The target was a toxin from Bacteroidota, possibly a single domain of it.

Target sequence: MPKYDFLISIKAKEDLQRIWEYTFENWSENQADDYYLSIVNKIEQICDHPFSGIDCDFIRAGYRKAWIKSHVIFYRLASNHTIEIIRILHQKQDVNPDLFL

Starting nanobody: QVQLQESGGGLVQAGGSLRLSCAVSGSISNILFTDWYRQAPGKQRELVASLNVLGITKYADSVKGRFTITRDNAKNTVYLQMNSLKPEDTAVYYCHARAKSRYNRDKIEKYWGQGTQVTVSS

Here is the predicted structure of the unmutated complex.
Amino acid sequence: MPKYDFLISIKAKEDLQRIWEYTFENWSENQADDYYLSIVNKIEQICDHPFSGIDCDFIRAGYRKAWIKSHVIFYRLASNHTIEIIRILHQKQDVNPDLFL
Amino acid sequence: QVQLQESGGGLVQAGGSLRLSCAVSGSISNILFTDWYRQAPGKQRELVASLNVLGITKYADSVKGRFTITRDNAKNTVYLQMNSLKPEDTAVYYCHARAKSRYNRDKIEKYWGQGTQVTVSS
């Protein structure tokens, strides 16, 4: 029985679209699929262990982050046993609070 | 286990339209992508269009702007609308699904339909 469900924000869906398209255009469909699956699996791992991510207090209280390959998943715990996926950003991207408005 | 059944192929004049359907059954909640491939005689099978579970689409350059992939969740059916058809679109079209295994979360399983012939005459 999974402990948490998840929701993906509109911005995070756009992030995923860009990542998939970029990977497809620069490498291959198989690599884009594998990368997509790895992100989905990481989100499920977060749902199994919601506190496993690192606190991101400098962004906003309650936000956490977790790494998958070259990207960072930013998420928070919402009420009712739900994880909200806020953004999925490249690990080299400068991060500031405005990215989460 | 995912099962795919195509329909809607046939003979059409150049400039015409066809809509292919792919009825999807089985473990549909595990599907990550539903795709259309095609294979012309003597050529390699090529991706035509792809639609993932989040609604993200991808098209081959040769069909972009003419073909549209969509999904009807109520009917568990994926469509390929093919407009402005050209003789070079003649091929067997295959529905394809990429799904995670219900029994092994780290594996992707691939499923193929039987194929449907599309013939575009000049």
């Amino acid at each position: 029985m999974p402990k948490y469900d998840f929701l993906i924000s509109i911005k995070a869906k756009e992030d995923l679209q860009r990542i998939w398209e970029y990977t497809f255009e620069n490498w291959s469909e198989n690599q884009a699929d594998d990368y997509y699956l790895s992100i989905v699996n990481k989100i499920e791992q977060i749902c199994d262990h919601p506190f496993s991510g690192i606190d991101c207090d400098f962004i906003r209280a309650g936000y956490r982050k977790a790494w998958i390959k070259s990207h960072v998943i930013f998420y928070r715990l919402a009420s009712n046993h739900t994880i909200e996926i806020i953004r999925i950003l490249h690990q080299k991207q400068d991060v500031n609070p405005d990215l989460f408005l | 286990q995912v099962q795919l059944q195509e329909s809607g192929g046939g003979l059409v004049q150049a400039g015409g339209s066809l809509r292919l359907s792919c009825a999807v059954s089985g473990s549909i909640s595990n599907i990550l992508f539903t795709d259309w491939y095609r294979q012309a005689p003597g050529k390699q099978r090529e991706l035509v269009a792809s639609l993932n579970v989040l609604g993200i689409t991808k098209y081959a350059d040769s069909v972009k702007g003419r073909f549209t992939i969509t999904r009807d969740n109520a009917k568990n059916t994926v469509y390929l609308q093919m407009n402005s058809l050209k003789p070079e679109d003649t091929a067997v079209y295959y529905c394809h699904a990429r799904a995670k295994s219900r029994y092994n979360r780290d594996k992707i399983e691939k499923y193929w339909g039987q194929g449907t012939q599309v013939t575009v005459s000049s």

The site was a largely helical surface with an adjoining strand, mixing hydrophobic, polar and charged side chains. Numbering is sequential along each chain, not an antibody scheme. All structures and binding effects here were computed, not measured. Each trial edited the baseline, the best design so far; the starting nanobody had no reliable pose.

## Trial 1

The edits were phenylalanine 33 to methionine (CDR1) and arginine 105 to glutamate (CDR3), neither with established contacts. Their effect was weaker predicted binding. The pose stayed uncertain, offering no explanation.

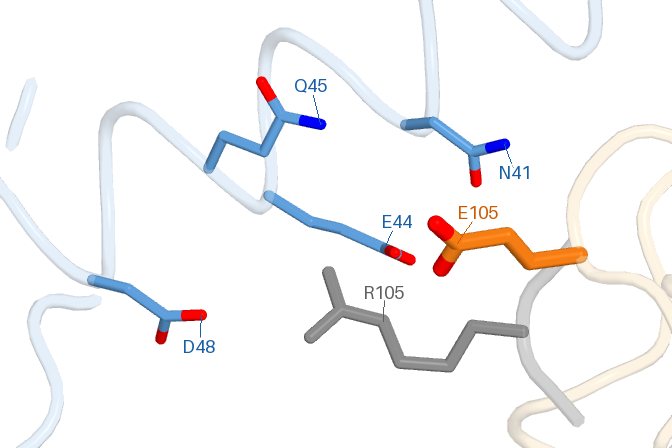
Arginine 105 to glutamate near target Asn41 and Glu44, with the old side chain gray, the new orange and target residues blue. Each close-up shows one of several predicted models, with close polar atoms joined by dashes; the text goes by what most predictions agree on, which may be fewer bonds.

## Trial 2

Leucine 32 to alanine (CDR1) accompanied aspartate 106 to histidine (CDR3), again without known contacts. Against the baseline, the variant ranked lower for predicted binding. No dependable pose emerged to show why.

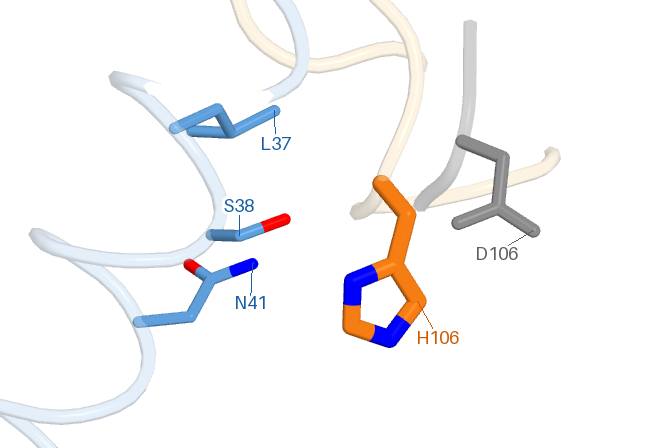
Aspartate 106 to histidine near target Leu37 and Asn41, with the old binder laid onto the new pose.

## Trial 3

Leucine 54 to phenylalanine (CDR2) joined lysine 100 to arginine (CDR3); neither old residue had defined partners. The pair greatly improved predicted binding and became the baseline.

A credible pose appeared. Phe54 nestled against target Phe6, Ile8, Lys13, Leu16 and Tyr36. Arg100 lay against target Leu37, hydrogen-bonded to Asn41 and formed a salt bridge with Glu44. An aromatic ring plausibly suited the hydrophobic patch, and arginine's branched, charged tip the polar pair, but their contributions were inseparable.

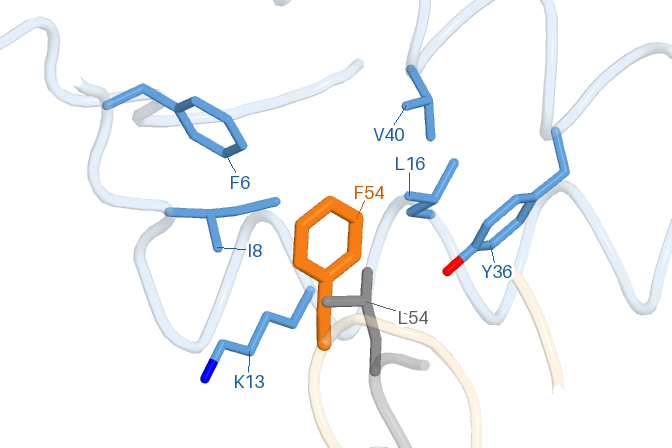
Leucine 54 to phenylalanine among target Phe6, Ile8, Leu16 and Tyr36.

## Trial 4

The edits were phenylalanine 33 to methionine and isoleucine 108 to tryptophan (CDR3). Phe33 had touched target Trp20 and Tyr36; Ile108, target Asp33 and Leu37. Expected binding was weaker than the baseline's.

Trp108 added hydrogen bonds to target Asp34 and the Asp33 backbone, but Met33 lost target Trp20, and binder Leu32 stopped packing against target Tyr36 and Leu37. Lost packing may have outweighed the new bonds.

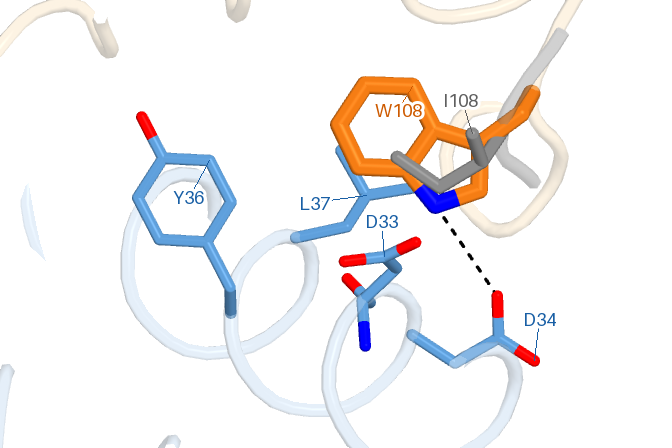
Isoleucine 108 to tryptophan beside target Asp33, Asp34, Tyr36 and Leu37.

## Trial 5

Leucine 32 to methionine came with phenylalanine 33 to lysine. Leu32 had rested on target Tyr36, Leu37 and Val40, and Phe33 on target Trp20 and Tyr36. The computed effect was that binding became much weaker. The pose became unreliable, perhaps because flexible side chains, one charged, fitted this hydrophobic surface poorly.

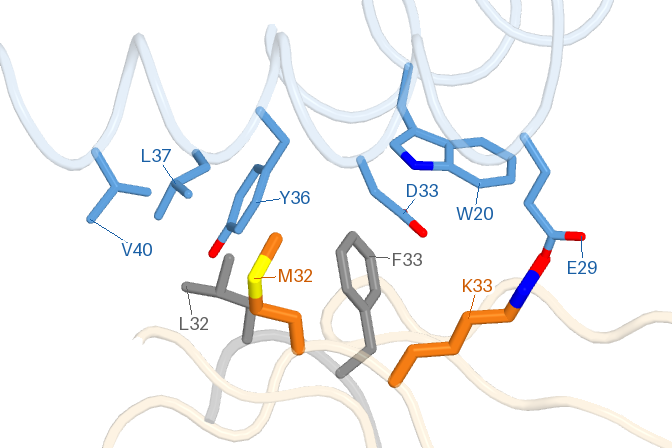
Leucine 32 to methionine and phenylalanine 33 to lysine near target Trp20, Tyr36 and Leu37.

## Trial 6

Phenylalanine 54 to leucine and arginine 100 to methionine altered the residues contacting the target's Phe6 patch and its Asn41 and Glu44, respectively. The variant ranked far below the baseline for predicted binding. No convincing pose remained, suggesting that the ring, the charge or both had anchored it.

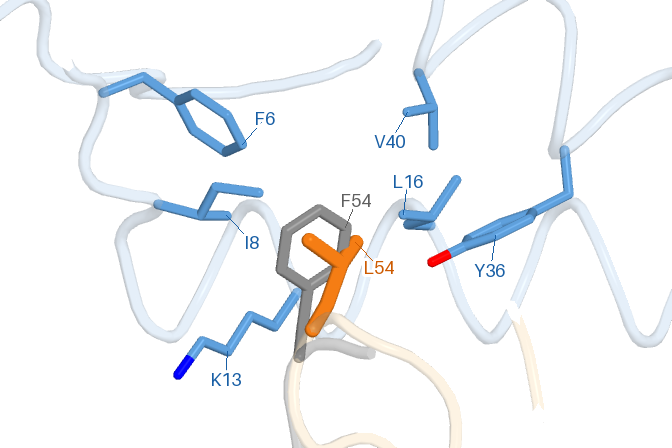
Phenylalanine 54 to leucine among target Phe6, Ile8, Leu16 and Tyr36.

## Trial 7

The edits were asparagine 52 to leucine (CDR2) and lysine 110 to arginine (CDR3). Asn52 had hydrogen-bonded to target Gln17 and Tyr36; Lys110 had engaged target Glu29 and Asn30. The pair severely impaired predicted binding.

Arg110 kept those partners and added a salt bridge to target Asp33. Leu52 still touched target Tyr36, but its nonpolar side chain could not hydrogen-bond, plausibly the greater cost.

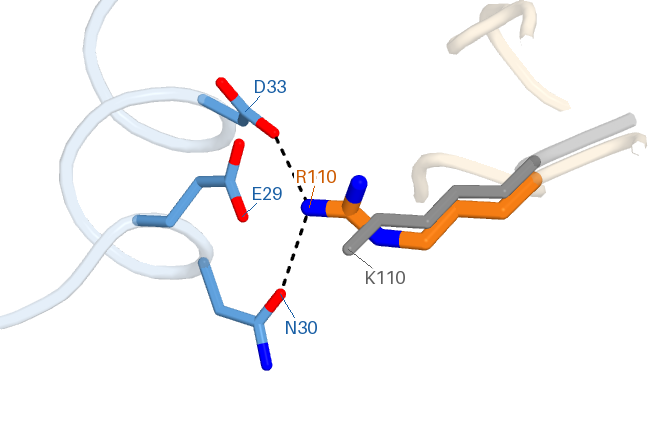
Lysine 110 to arginine beside target Glu29, Asn30 and Asp33.

## Trial 8

Phenylalanine 33 to tyrosine accompanied arginine 105 to tryptophan. Phe33 had met target Trp20 and Tyr36; Arg105 had a salt bridge to target Glu44 and a backbone hydrogen bond to Asn41. Expected binding fell far below the baseline's. The pose was no longer trustworthy; either the added hydroxyl or the lost charge could have contributed.

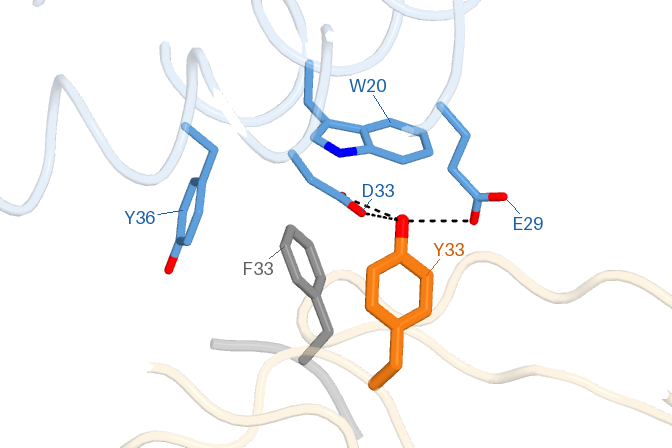
Phenylalanine 33 to tyrosine near target Trp20 and Tyr36.

## Trial 9

The edits were isoleucine 56 to phenylalanine (CDR2) and aspartate 106 to threonine. Ile56 had lain against target Lys13 and Gln17; Asp106 had grazed target Asp34, Leu37 and Asn41. The effect was stronger predicted binding, making this the baseline.

Phe56 also reached target Glu14, while Thr106 remained peripheral. Removing a negative charge near target Asp34 may have helped, though neither edit was tested alone.

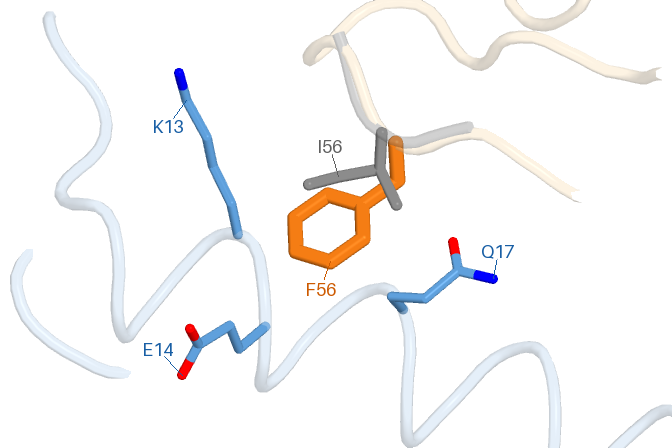
Isoleucine 56 to phenylalanine beside target Lys13, Glu14 and Gln17.

## Trial 10

Arginine 105 to glycine joined threonine 106 to valine. Arg105 had bonded to target Asn41 and Glu44; Thr106 had only brushed target Leu37 and Asn41. The variant ranked below the baseline for predicted binding.

Gly105 kept the backbone hydrogen bond, and Val106 stayed marginal. The missing salt bridge to target Glu44 was the likeliest cause.

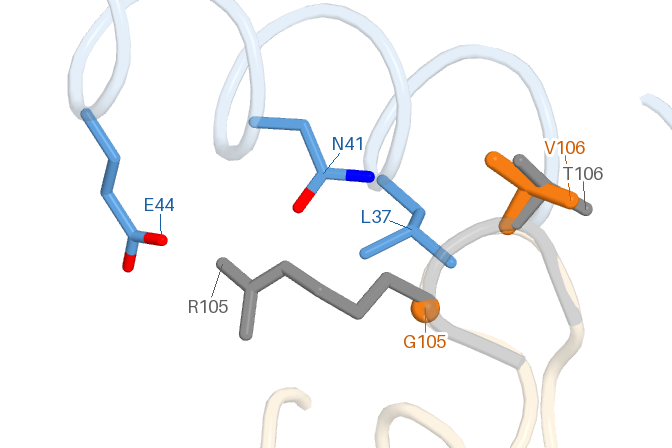
Arginine 105 to glycine and threonine 106 to valine near target Leu37, Asn41 and Glu44.

## Trial 11

The edits were arginine 105 to tyrosine and lysine 110 to glutamate. Arg105 had paired with target Glu44, and Lys110 had hydrogen-bonded to target Asn30. Together they sharply impaired predicted binding. The pose became uncertain, plausibly because positive charge was removed and negative charge added against an acidic surface.

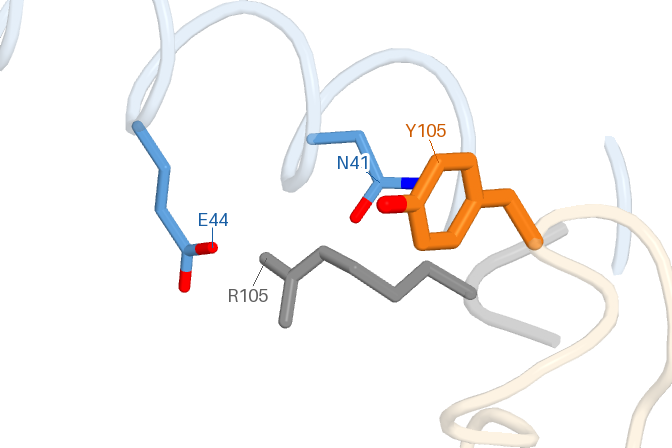
Arginine 105 to tyrosine near target Asn41 and Glu44, with the variant laid onto the earlier pose.

## Trial 12

Phenylalanine 56 to valine came with lysine 107 to alanine (CDR3). Phe56 had covered target Lys13, Glu14 and Gln17; Lys107 had skimmed target Leu37. Expected binding was stronger, and the variant became the baseline.

Val56 retained only target Gln17, and Ala107 remained at the fringe. The contacts did not explain the gain, but a ring at 56 appeared dispensable.

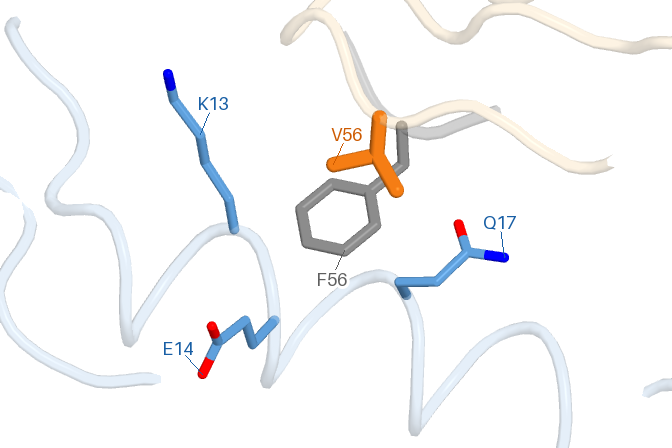
Phenylalanine 56 to valine beside target Lys13, Glu14 and Gln17.

## Trial 13

The edits were phenylalanine 33 to arginine and lysine 58 to isoleucine (CDR2). Phe33 had sat against target Trp20 and Tyr36; Lys58 had scarcely reached Trp20. Their effect was much weaker modelled binding.

Both new residues touched target Trp20, and Arg33 formed salt bridges with target Glu29 and Asp33. However, binder positions 33 and 53 lost target Tyr36, and binder Asn52 lost its bond to target Gln17. Charge pairing apparently could not compensate.

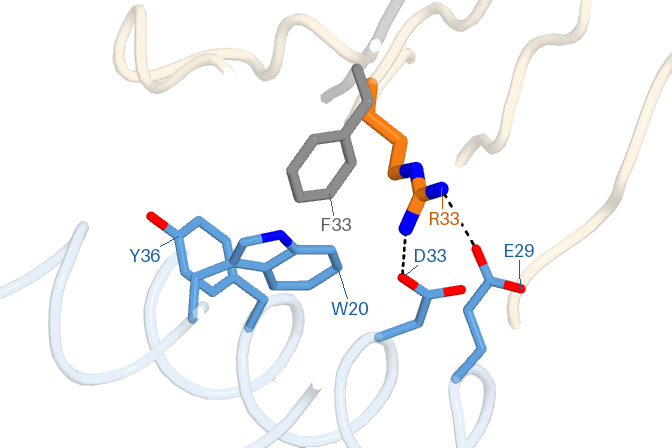
Phenylalanine 33 to arginine among target Trp20, Glu29, Asp33 and Tyr36.

## Trial 14

Phenylalanine 33 to glycine and isoleucine 108 to threonine shrank side chains that had touched target Trp20 and Tyr36, and target Asp33 and Leu37, respectively. The variant ranked far below the baseline for predicted binding.

Gly33 made no lasting contact, Thr108 lost target Leu37, and binder Asn52 lost its hydrogen bonds. Binder Asp35 also approached the like-charged target Glu29. Removing hydrophobic bulk probably unsettled the interface.

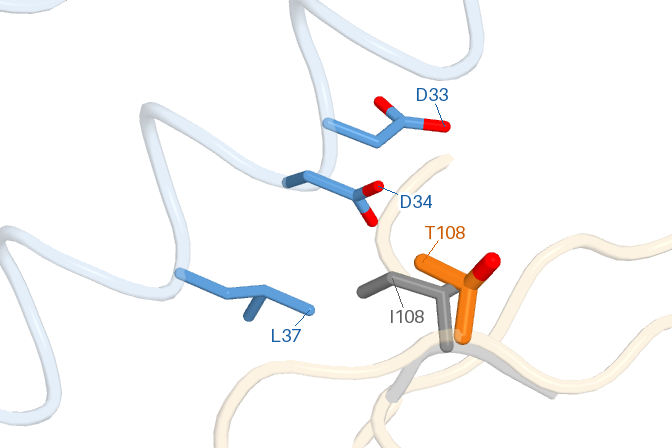
Isoleucine 108 to threonine near target Asp33, Asp34 and Leu37.

## Trial 15

Asparagine 52 to serine accompanied lysine 110 to histidine. Asn52 had linked target Gln17 and Tyr36; Lys110 had bonded to target Glu29 and Asn30. The pair greatly impaired predicted binding.

Ser52 held only target Tyr36, and His110 had no consistent partner. Both probably lacked reach, and histidine is also mostly uncharged.

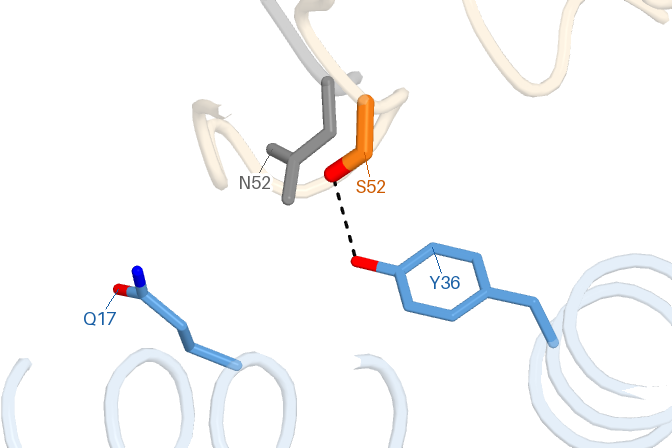
Asparagine 52 to serine near target Gln17 and Tyr36.

## Trial 16

The edits were leucine 32 to valine and arginine 105 to lysine. Leu32 had contacted target Tyr36, Leu37 and Val40; Arg105, target Asn41 and Glu44. Expected binding was far weaker than the baseline's. No reliable pose survived, although hydrophobicity and charge were conserved, suggesting that length or shape mattered at one or both positions.

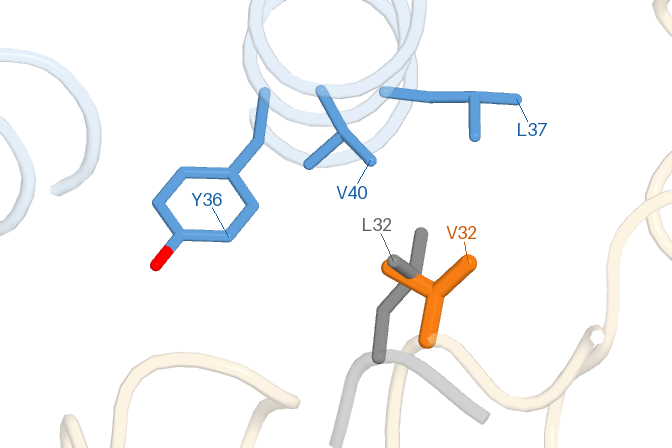
Leucine 32 to valine near target Tyr36, Leu37 and Val40.

## Trial 17

Phenylalanine 33 to tyrosine joined lysine 110 to tyrosine. Phe33 had leaned on target Trp20 and Tyr36; Lys110 had engaged target Glu29 and Asn30. The predicted effect was that binding became much weaker.

The pose shifted. Tyr33 hydrogen-bonded to target Glu29 and Asp33 instead, Tyr110 found no stable contact, and binder Asn52 lost its hydrogen bonds. The hydroxyl at 33 may have drawn the ring away from its aromatic partners.

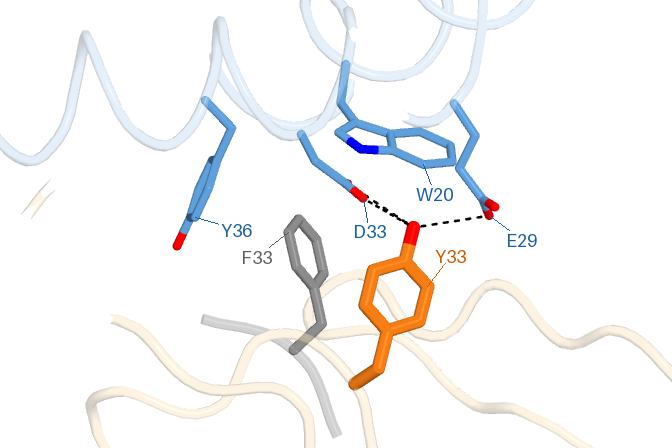
Phenylalanine 33 to tyrosine among target Trp20, Glu29, Asp33 and Tyr36.

## What the predictions favored

The best design came from trial 12, with a confidently modelled interface and far stronger predicted binding than the start. It carried Phe54, Val56, Arg100, Thr106 and Ala107.

Final sequence: QVQLQESGGGLVQAGGSLRLSCAVSGSISNILFTDWYRQAPGKQRELVASLNVFGVTKYADSVKGRFTITRDNAKNTVYLQMNSLKPEDTAVYYCHARARSRYNRTAIEKYWGQGTQVTVSS

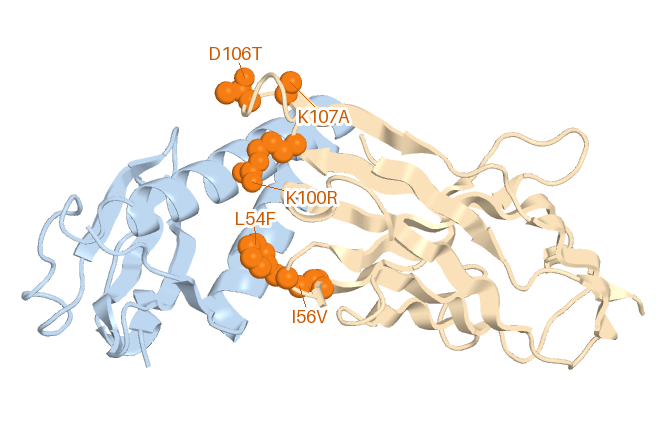
The final complex, with the target pale blue, the binder pale orange and side chains differing from the start as orange spheres.

The predictions favored a hydrophobic center around target Tyr36. Binder Phe54 covered the patch extending to target Phe6, Ile8 and Leu16, while binder Leu32, Phe33, Val53 and Ile108 packed across target Trp20, Tyr36, Leu37 and Val40. Binder Asn52 supplied an amide linking target Gln17 and Tyr36.

Long, positive side chains suited the acidic flanks: binder Arg100 and Arg105 at target Glu44, and binder Arg98 (never edited) and Lys110 around target Glu29 and Asp33. Small, uncharged residues sufficed at binder positions 56, 106 and 107.

Since edits came in pairs, individual preferences remained inferences. The predictions argued against replacing binder Phe33 or Asn52, removing the flanking positive charges, or trading central packing for extra polar contacts.